# Changing a minibinder against an ASCH domain-containing protein

The target was an ASCH domain-containing protein from Actinomycetes.

Target sequence: MQDLSDTPSGRELNTRKPYLRLISEGTKTVDVRVGSPGVRTIAAGQDLTFVAGTQSVRTRVKRVSEYASFEAMLDREESHAIGGSLCSSRGQLLAVIRSIFPADQERLGVLAIEIERI

Starting binder: MSDALERFADELIKAAREFRDDKPPLRTTYFIPVGSGNFVVSIKIEGDTVILELSASKGDASYFRREIPLGELEEEIEELVRDVEKLVEKLR

Structure prediction before any mutation:
């Protein structure tokens, strides 16, 4: 019996509808996470599906870069690639990121996950 | 050279130049799609040493590993890229 659950390396990540639309359009090509044990299993070359409500976009991971802080990550990643077009400034973008990952989660490490829609 | 390998080379050079900065990336991995064969290149900085590895995207085969003093990376980069390109072509 062919077990379809045996599909290699698929992963789903939740996001918000505005960011999912940017991923679908190819505008957001970098997803930012903190390095929790689950997130650290995401690997270059892996299929990665982003989900918002009933909508989803399939991607493949092109790159994973780790930074010591959100500020270090923002110094190197293009703000529009991470969804900064929805924000008026670097300060607003940083505040949004810290609201998603509150209180000291930054010390887990910051992962910039570059994706390409497939 | 494929776009993925060119990008790898650019990121390696960028890392060598930026590791004198306050906020370098700690490590980076890249997916290199090549026909039916797929590879991952990883770059990790430990102290003043760059650890570069080429491996299979699935499984745990390691095809190529170098430990390079960070200060020598830019000087060695063209040879490293050529070595990786030859290996990828051989494995296609």
């Amino acid at each position: 019996m062919q077990d379809l659950s045996d599909t290699p390396s698929g992963r789903e990540l939740n996001t918000r509808k505005p960011y999912l639309r940017l991923i679908s359009e190819g505008t957001k090509t970098v997803d930012v996470r903190v390095g929790s044990p689950g997130v650290r299993t995401i690997a270059a070359g892996q299929d990665l599906t982003f989900v918002a409500g009933t909508q989803s976009v399939r991607t493949r991971v092109k790159r994973v870069s780790e930074y010591a802080s959100f500020e270090a990550m923002l110094d190197r990643e293009e703000s529009h690639a991470i969804g900064g077009s929805l924000c008026s400034s670097r300060g607003q973008l940083l505040a949004v990121i810290r609201s998603i990952f509150p209180a000291d989660q930054e010390r887990l490490g910051v992962l910039a996950i570059e994706i390409e829609r497939i | 050279m494929s776009d993925a390998l060119e990008r790898f080379a650019d990121e390696l050079i960028k890392a060598a130049r930026e590791f004198r900065d306050d906020k370098p990336p700690l490590r980076t991995t890249y997916f290199i799609p090549v026909g039916s064969g797929n590879f991952v290149v990883s770059i990790k900085i430990e102290g003043d040493t760059v650890i570069l590895e080429l491996s299979a995207s699935k499984g745990d085969a390691s095809y190529f590993r170098r430990e390079i003093p960070l200060g020598e990376l830019e000087e060695e980069i063209e040879e490293l890229v050529r070595d990786v390109e030859k290996l990828v072509e051989k494995l296609r």

Every structure and binding outcome here was predicted by computer, not measured.

## Trial 1: L26M+T28L

We began on the binder's first strand. L26 paired backbones with target E66 and rested against E66, Y67 and A68, while T28 touched target R63 and S65, hydrogen-bonding to the latter.

Predicted binding was far weaker. M26 lost Y67 and L28 lost the hydrogen bond, though either change could have been responsible.

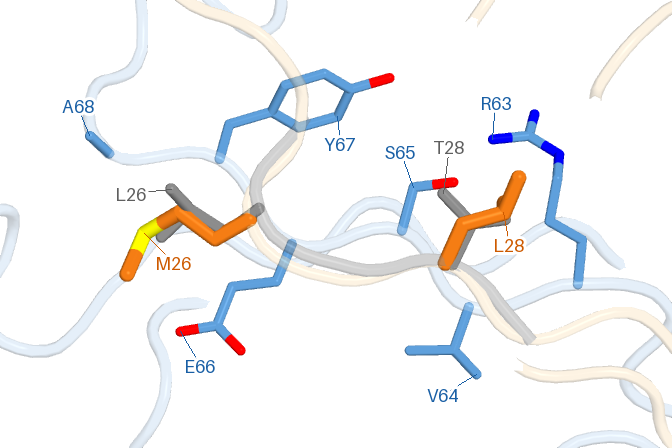
L26M+T28L beside target R63 to A68, with old side chains in gray, new ones in orange and target residues in blue. These views use one predicted model apiece and draw its polar contacts as dashes; the discussion ignores those that don't recur across predictions.

## Trial 2: T29M+Y30D

Further along, T29 made a backbone hydrogen bond with target V64, and Y30 lay against target R63.

This pair fell far behind in the prediction, with no reliable bound structure. Removing the ring from R63 may have contributed.

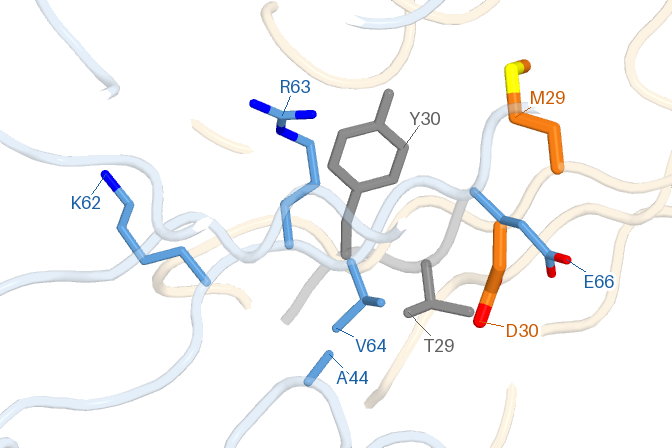
T29M+Y30D overlaid on the earlier pose, near target R63 and V64.

## Trial 3: K23L+F31M

K23, in a loop, formed a salt bridge with target D75 and a backbone hydrogen bond to R76. F31 covered target A44, G45, R60 and K62, pairing backbones with K62.

The variant underperformed badly in silico. L23 only grazed target A72 and D75, and M31 kept just A44 and G45. Both sites lost contacts, so the blame could not be divided.

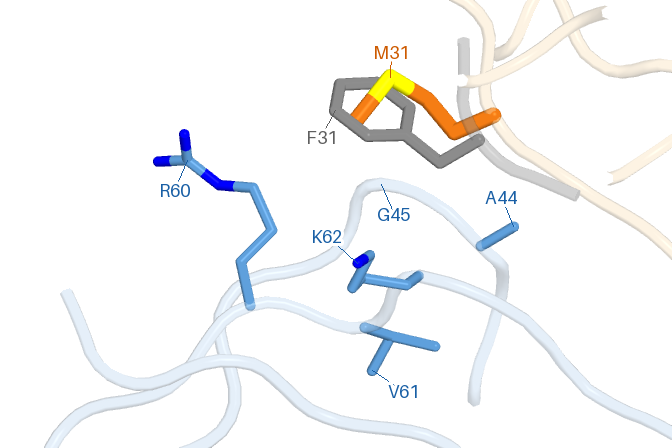
F31M near target A44, G45, R60 and K62.

## Trial 4: Y30F

This change removed only the hydroxyl from the ring lying on target R63.

The prediction was essentially unchanged, and the starting design remained the running best. F30 still lay on R63, suggesting that the hydroxyl added little.

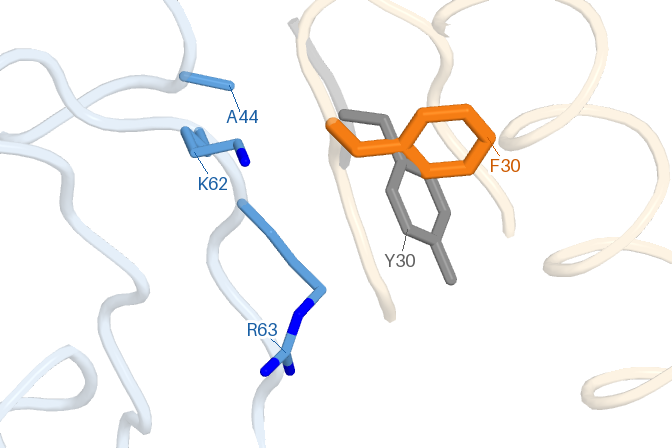
Y30F beside target R63.

## Trial 5: T28L

Here we had leucine alone replacing the threonine that met target R63 and S65.

Predicted binding was much weaker, and no dependable pose emerged. So this change was harmful even without L26M. Was it the missing hydroxyl, or the different shape?

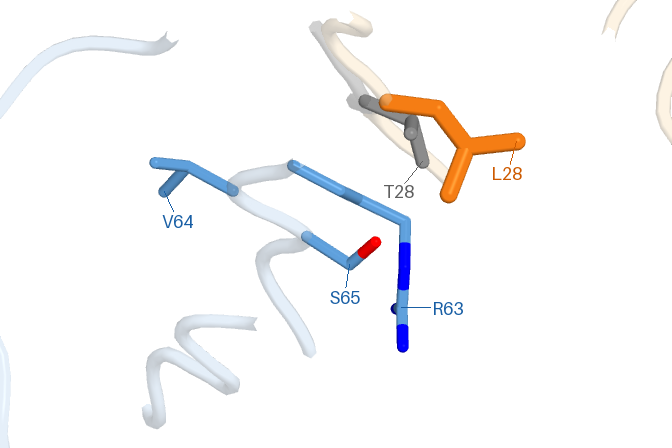
T28L near target R63 and S65.

## Trial 6: T28I

Isoleucine took the same position, also removing the hydroxyl that bonded to target S65.

It came out ahead in the prediction and became the running best. I28 touched R63 and S65 without the hydrogen bond, so that bond was dispensable. Threonine and isoleucine both branch at the beta carbon, which favors a strand, whereas leucine branches further out. Shape probably made the difference.

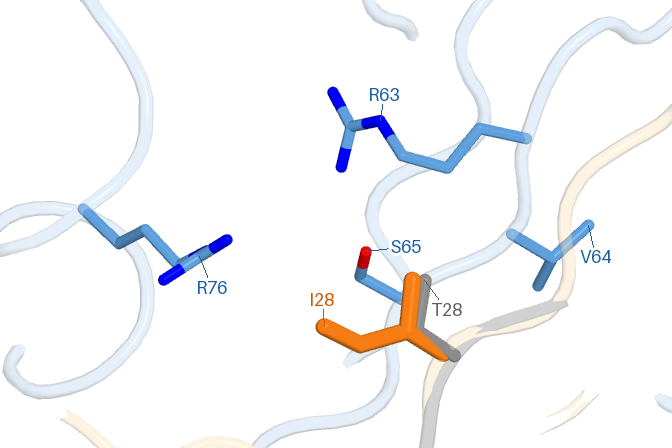
T28I near target R63 and S65.

## Trial 7: E18A+R27F

With I28 carried forward, E18 on the first helix formed a salt bridge with target R76, and R27 paired backbones with target E66.

The variant underperformed in silico. A18 still touched R76 and F27 kept the backbone bond, but the salt bridge was gone, one possible cost.

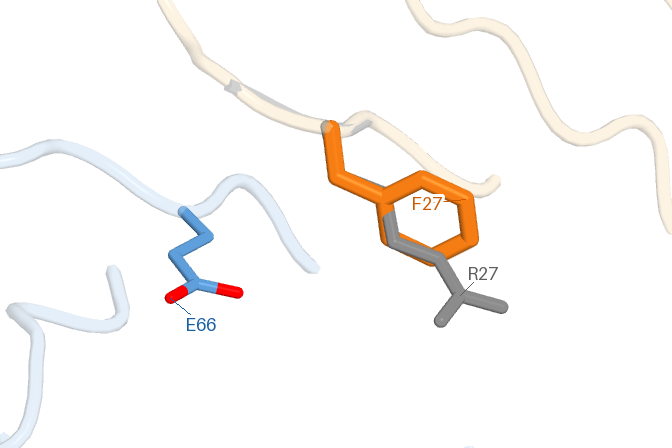
R27F beside target E66.

## Trial 8: R27W+T29L

Both strand residues had held the target through their backbones, R27 at E66 and T29 at V64.

Predicted binding weakened sharply, with no trustworthy pose. Bigger hydrophobic side chains may have disturbed the strand pairing, although neither was tested alone.

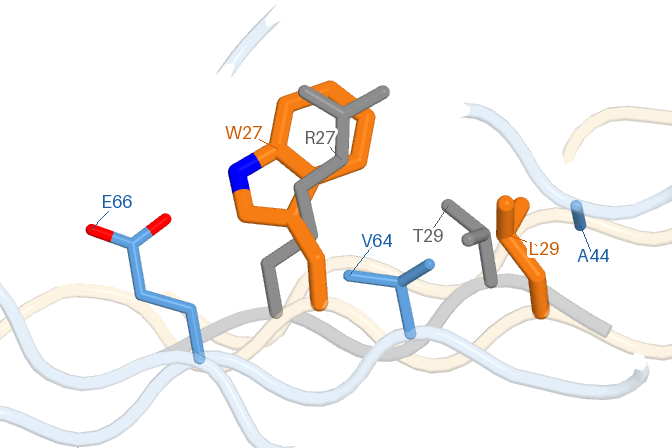
R27W+T29L overlaid on the earlier pose, near target V64 and E66.

## Trial 9: A4H+A15V

These alanines sat in the binder's first helix, without steady target contacts.

The pair came out behind in the prediction. Neither new residue engaged the target, so contacts offered no explanation. Losing alanine's strong preference for helices might have mattered.

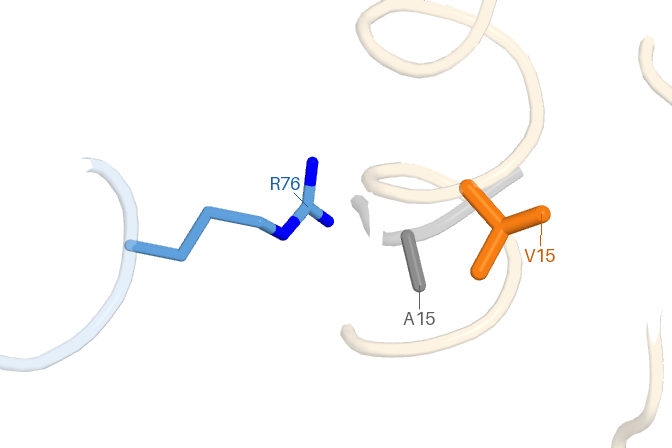
A15V with target R76.

## Trial 10: I28L+T29M

I28 rested on target R63 and S65, next to the backbone bond between T29 and target V64.

In silico, this fell far short of the running best. Those contacts survived, and M29 even reached target A43 and A44. Extra contact was evidently not enough, and the result matched leucine's earlier showing at 28.

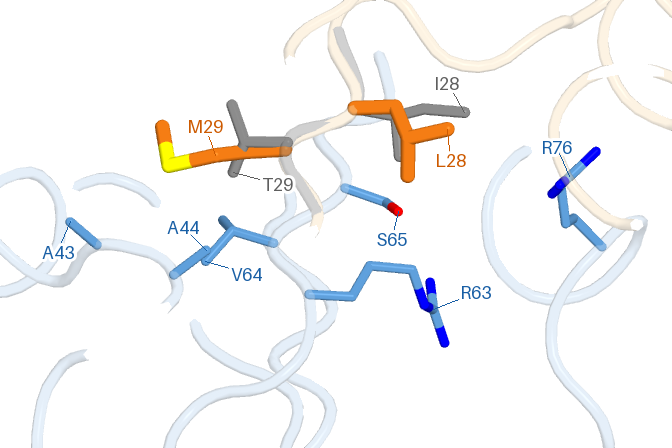
I28L+T29M near target A43, A44, R63, V64 and S65.

## Trial 11: T29D+Y30W

We returned to T29, backbone-bonded to target V64, and Y30, lying on target R63.

This combination outperformed the running best in silico and replaced it. D29 and W30 kept the same partners. Elsewhere, binder R7 moved away from the like-charged target R63, while salt bridges from R7 to target E114 and from E18 to target R76 disappeared. Tryptophan's broader ring may have suited arginine's flat, charged end, but neither change could be credited separately.

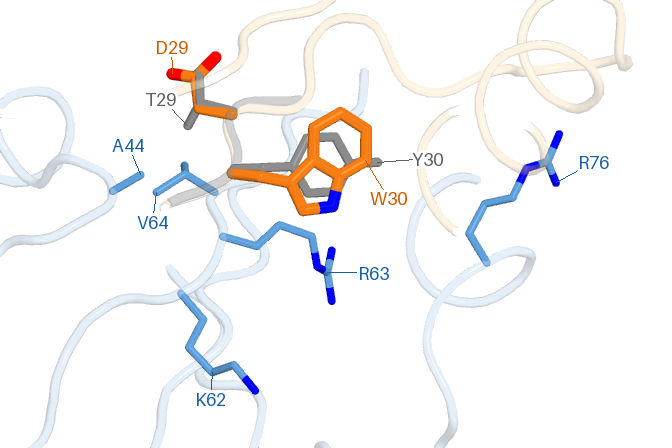
T29D+Y30W near target R63 and V64.

## Trial 12: D22Q

The running best now carried I28, D29 and W30. Its loop residue D22 made a backbone hydrogen bond to target R76.

Predicted binding was weaker with glutamine, which had no steady target contact. Since the lost bond involved backbone, aspartate may have helped by shaping the loop.

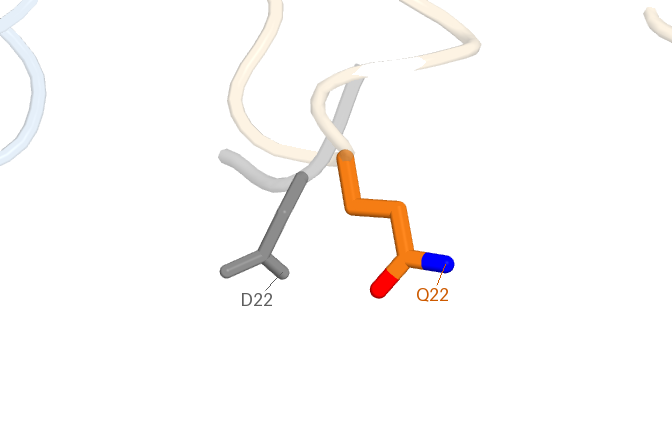
D22Q, with no target residue close enough to show.

## Trial 13: D21W

Next door, D21 formed a salt bridge with target R76.

Tryptophan came out behind in the prediction and found no steady partner. Binder E18 regained its bridge to R76 and I28 picked up contact with target S65, but these apparently did not make up for losing the loop's acid.

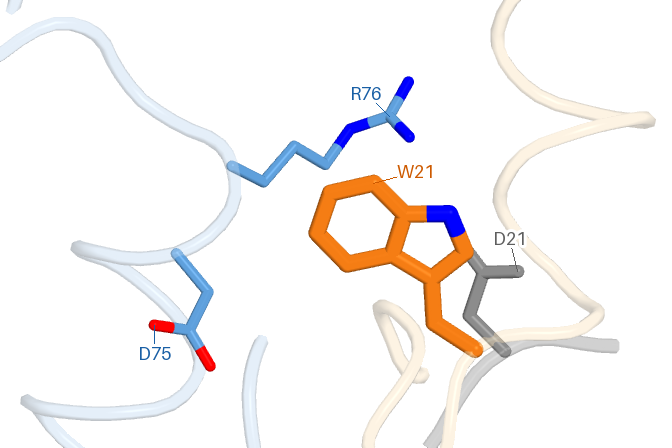
D21W near target D75 and R76.

## Trial 14: E11Q+W30I

E11, in the first helix, had no lasting target contact, while W30 covered target R63.

The variant underperformed by a wide margin in silico and lacked a credible pose. Losing the ring seemed the likelier cause, though E11Q could not be excluded.

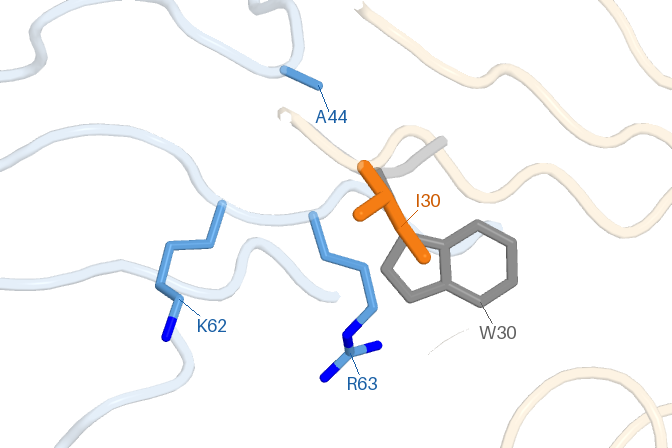
W30I overlaid on the earlier pose, beside target R63.

## Trial 15: P25M

P25 sat in the loop just before the first strand, against target Y67.

Predicted binding was far weaker. M25 touched Y67 and R76, and binder P24 gained a backbone bond with target A68. However, D21 lost its bridge to R76, and L26 slipped off A68. Proline's rigidity had probably kept this stretch in place.

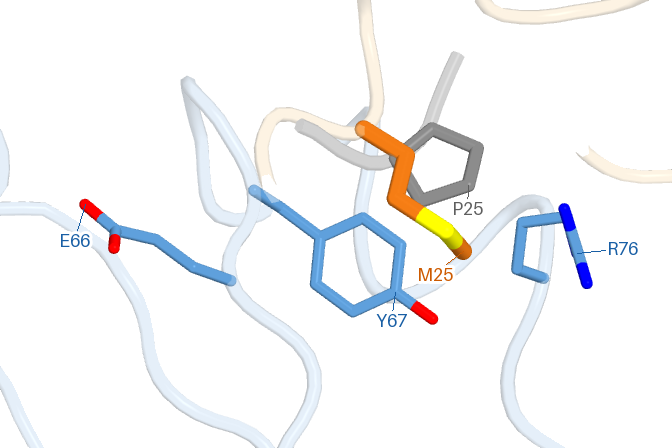
P25M near target Y67 and R76.

## Trial 16: K23R+R27K

By now K23 only brushed target E71, A72, D75 and R76. R27 held target E66 by both backbone bond and salt bridge, close to the like-charged target R40.

The swap finished behind in the prediction. R23 bridged to target E71 and D75 but approached the positive target R90, and K27 lost the E66 salt bridge. Binder R7 and E18 regained their bridges, with R7 again near target R63. Added salt bridges thus did not guarantee improvement.

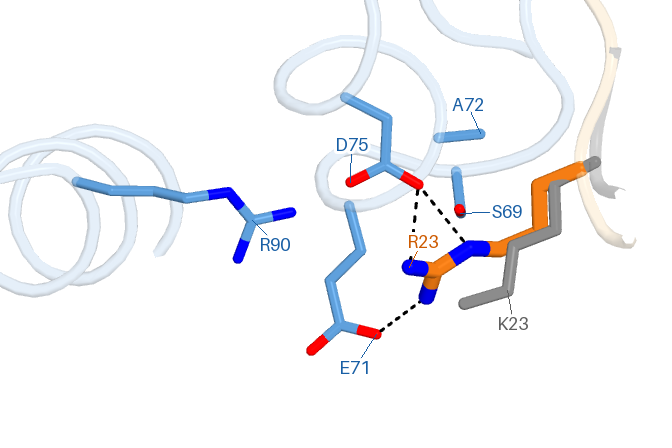
K23R near target E71, D75 and R90.

## Trial 17: E18D+P25H

E18 leaned on target R76, and P25 on target Y67.

This pair trailed far behind in silico, even though D18 formed a salt bridge with R76 and H25 hydrogen-bonded to Y67 and touched R76. As with methionine at 25, new contacts may not have compensated for losing proline.

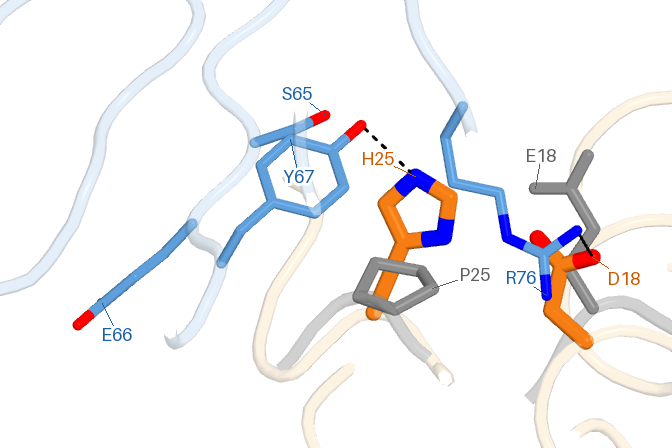
E18D+P25H near target Y67 and R76.

## Trial 18: F31W

F31 spanned target A44, G45, R60 and K62, with a backbone bond to K62.

Predicted binding was weaker with tryptophan. All those contacts remained, so they did not explain the drop. Perhaps the larger ring fitted the patch less comfortably.

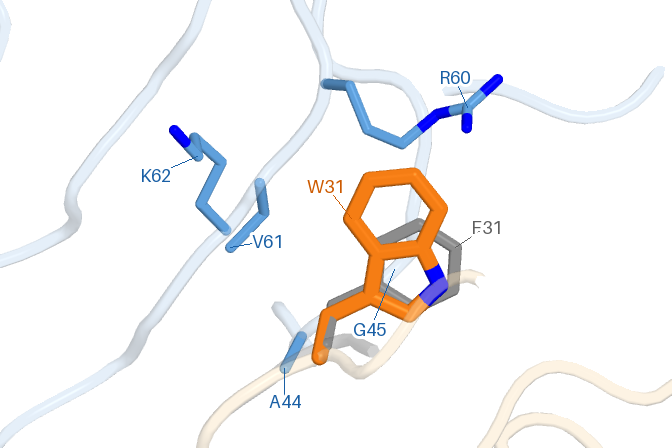
F31W near target A44, G45, R60 and K62.

## Trial 19: W30L

Here only the ring on target R63 was replaced.

Leucine underperformed heavily in silico, leaving no convincing pose. So did the variants with aspartate or isoleucine here, whereas tyrosine, phenylalanine and tryptophan were all accommodated. That pointed to a need for an aromatic face, plausibly for a cation–pi interaction with arginine.

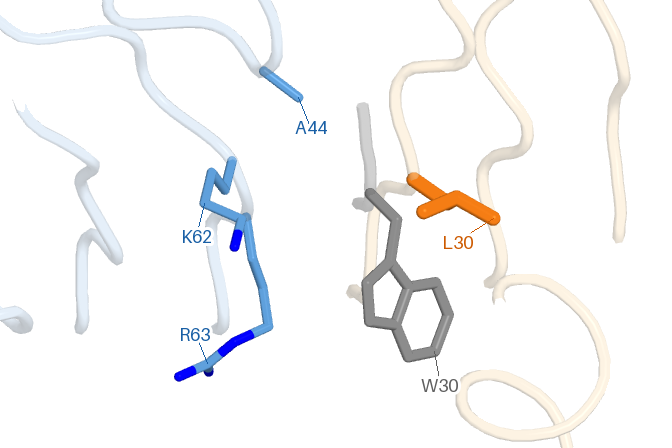
W30L overlaid on the earlier pose, beside target R63.

## What this target wants from a binder

The overall best was the design from trial 11, carrying T28I+T29D+Y30W. It came out far ahead of the start in the prediction, with a confidently modelled interface.

Final binder: MSDALERFADELIKAAREFRDDKPPLRIDWFIPVGSGNFVVSIKIEGDTVILELSASKGDASYFRREIPLGELEEEIEELVRDVEKLVEKLR

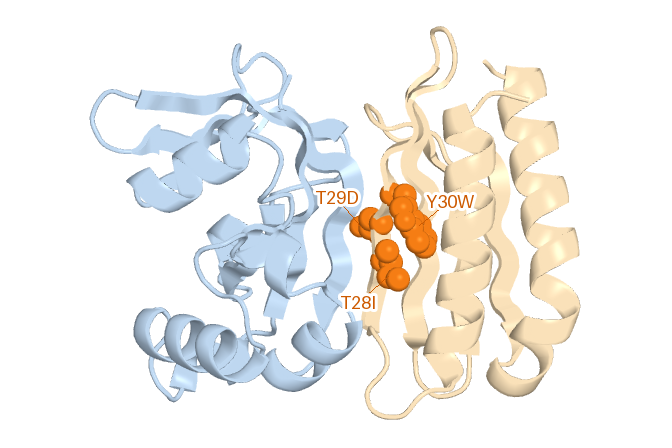
The final complex, with the target pale blue, the binder pale orange and the changed side chains as orange spheres.

The predictions favored a binder strand paired with the target's strand, joining the backbones of binder positions 26 and 27 to E66, 29 to V64, and 31 to K62. Along it, they favored beta-branched isoleucine at 28 and an aromatic ring at 30, both against target R63, and phenylalanine at 31 over target A44, G45, R60 and K62. L26, R27 and D29 belonged to the best design, but their individual contributions were never isolated.

In the preceding loop, the predictions favored proline at 25 against target Y67, and aspartates at 21 and 22 by target R76.

The changes to avoid, by these predictions, were leucine at 28, non-aromatic residues at 30, tryptophan at 31, and replacing P25 or either loop aspartate. Extra contacts often accompanied weaker predicted binding, so preserving the shape of the strand and loop appeared to matter more than adding them.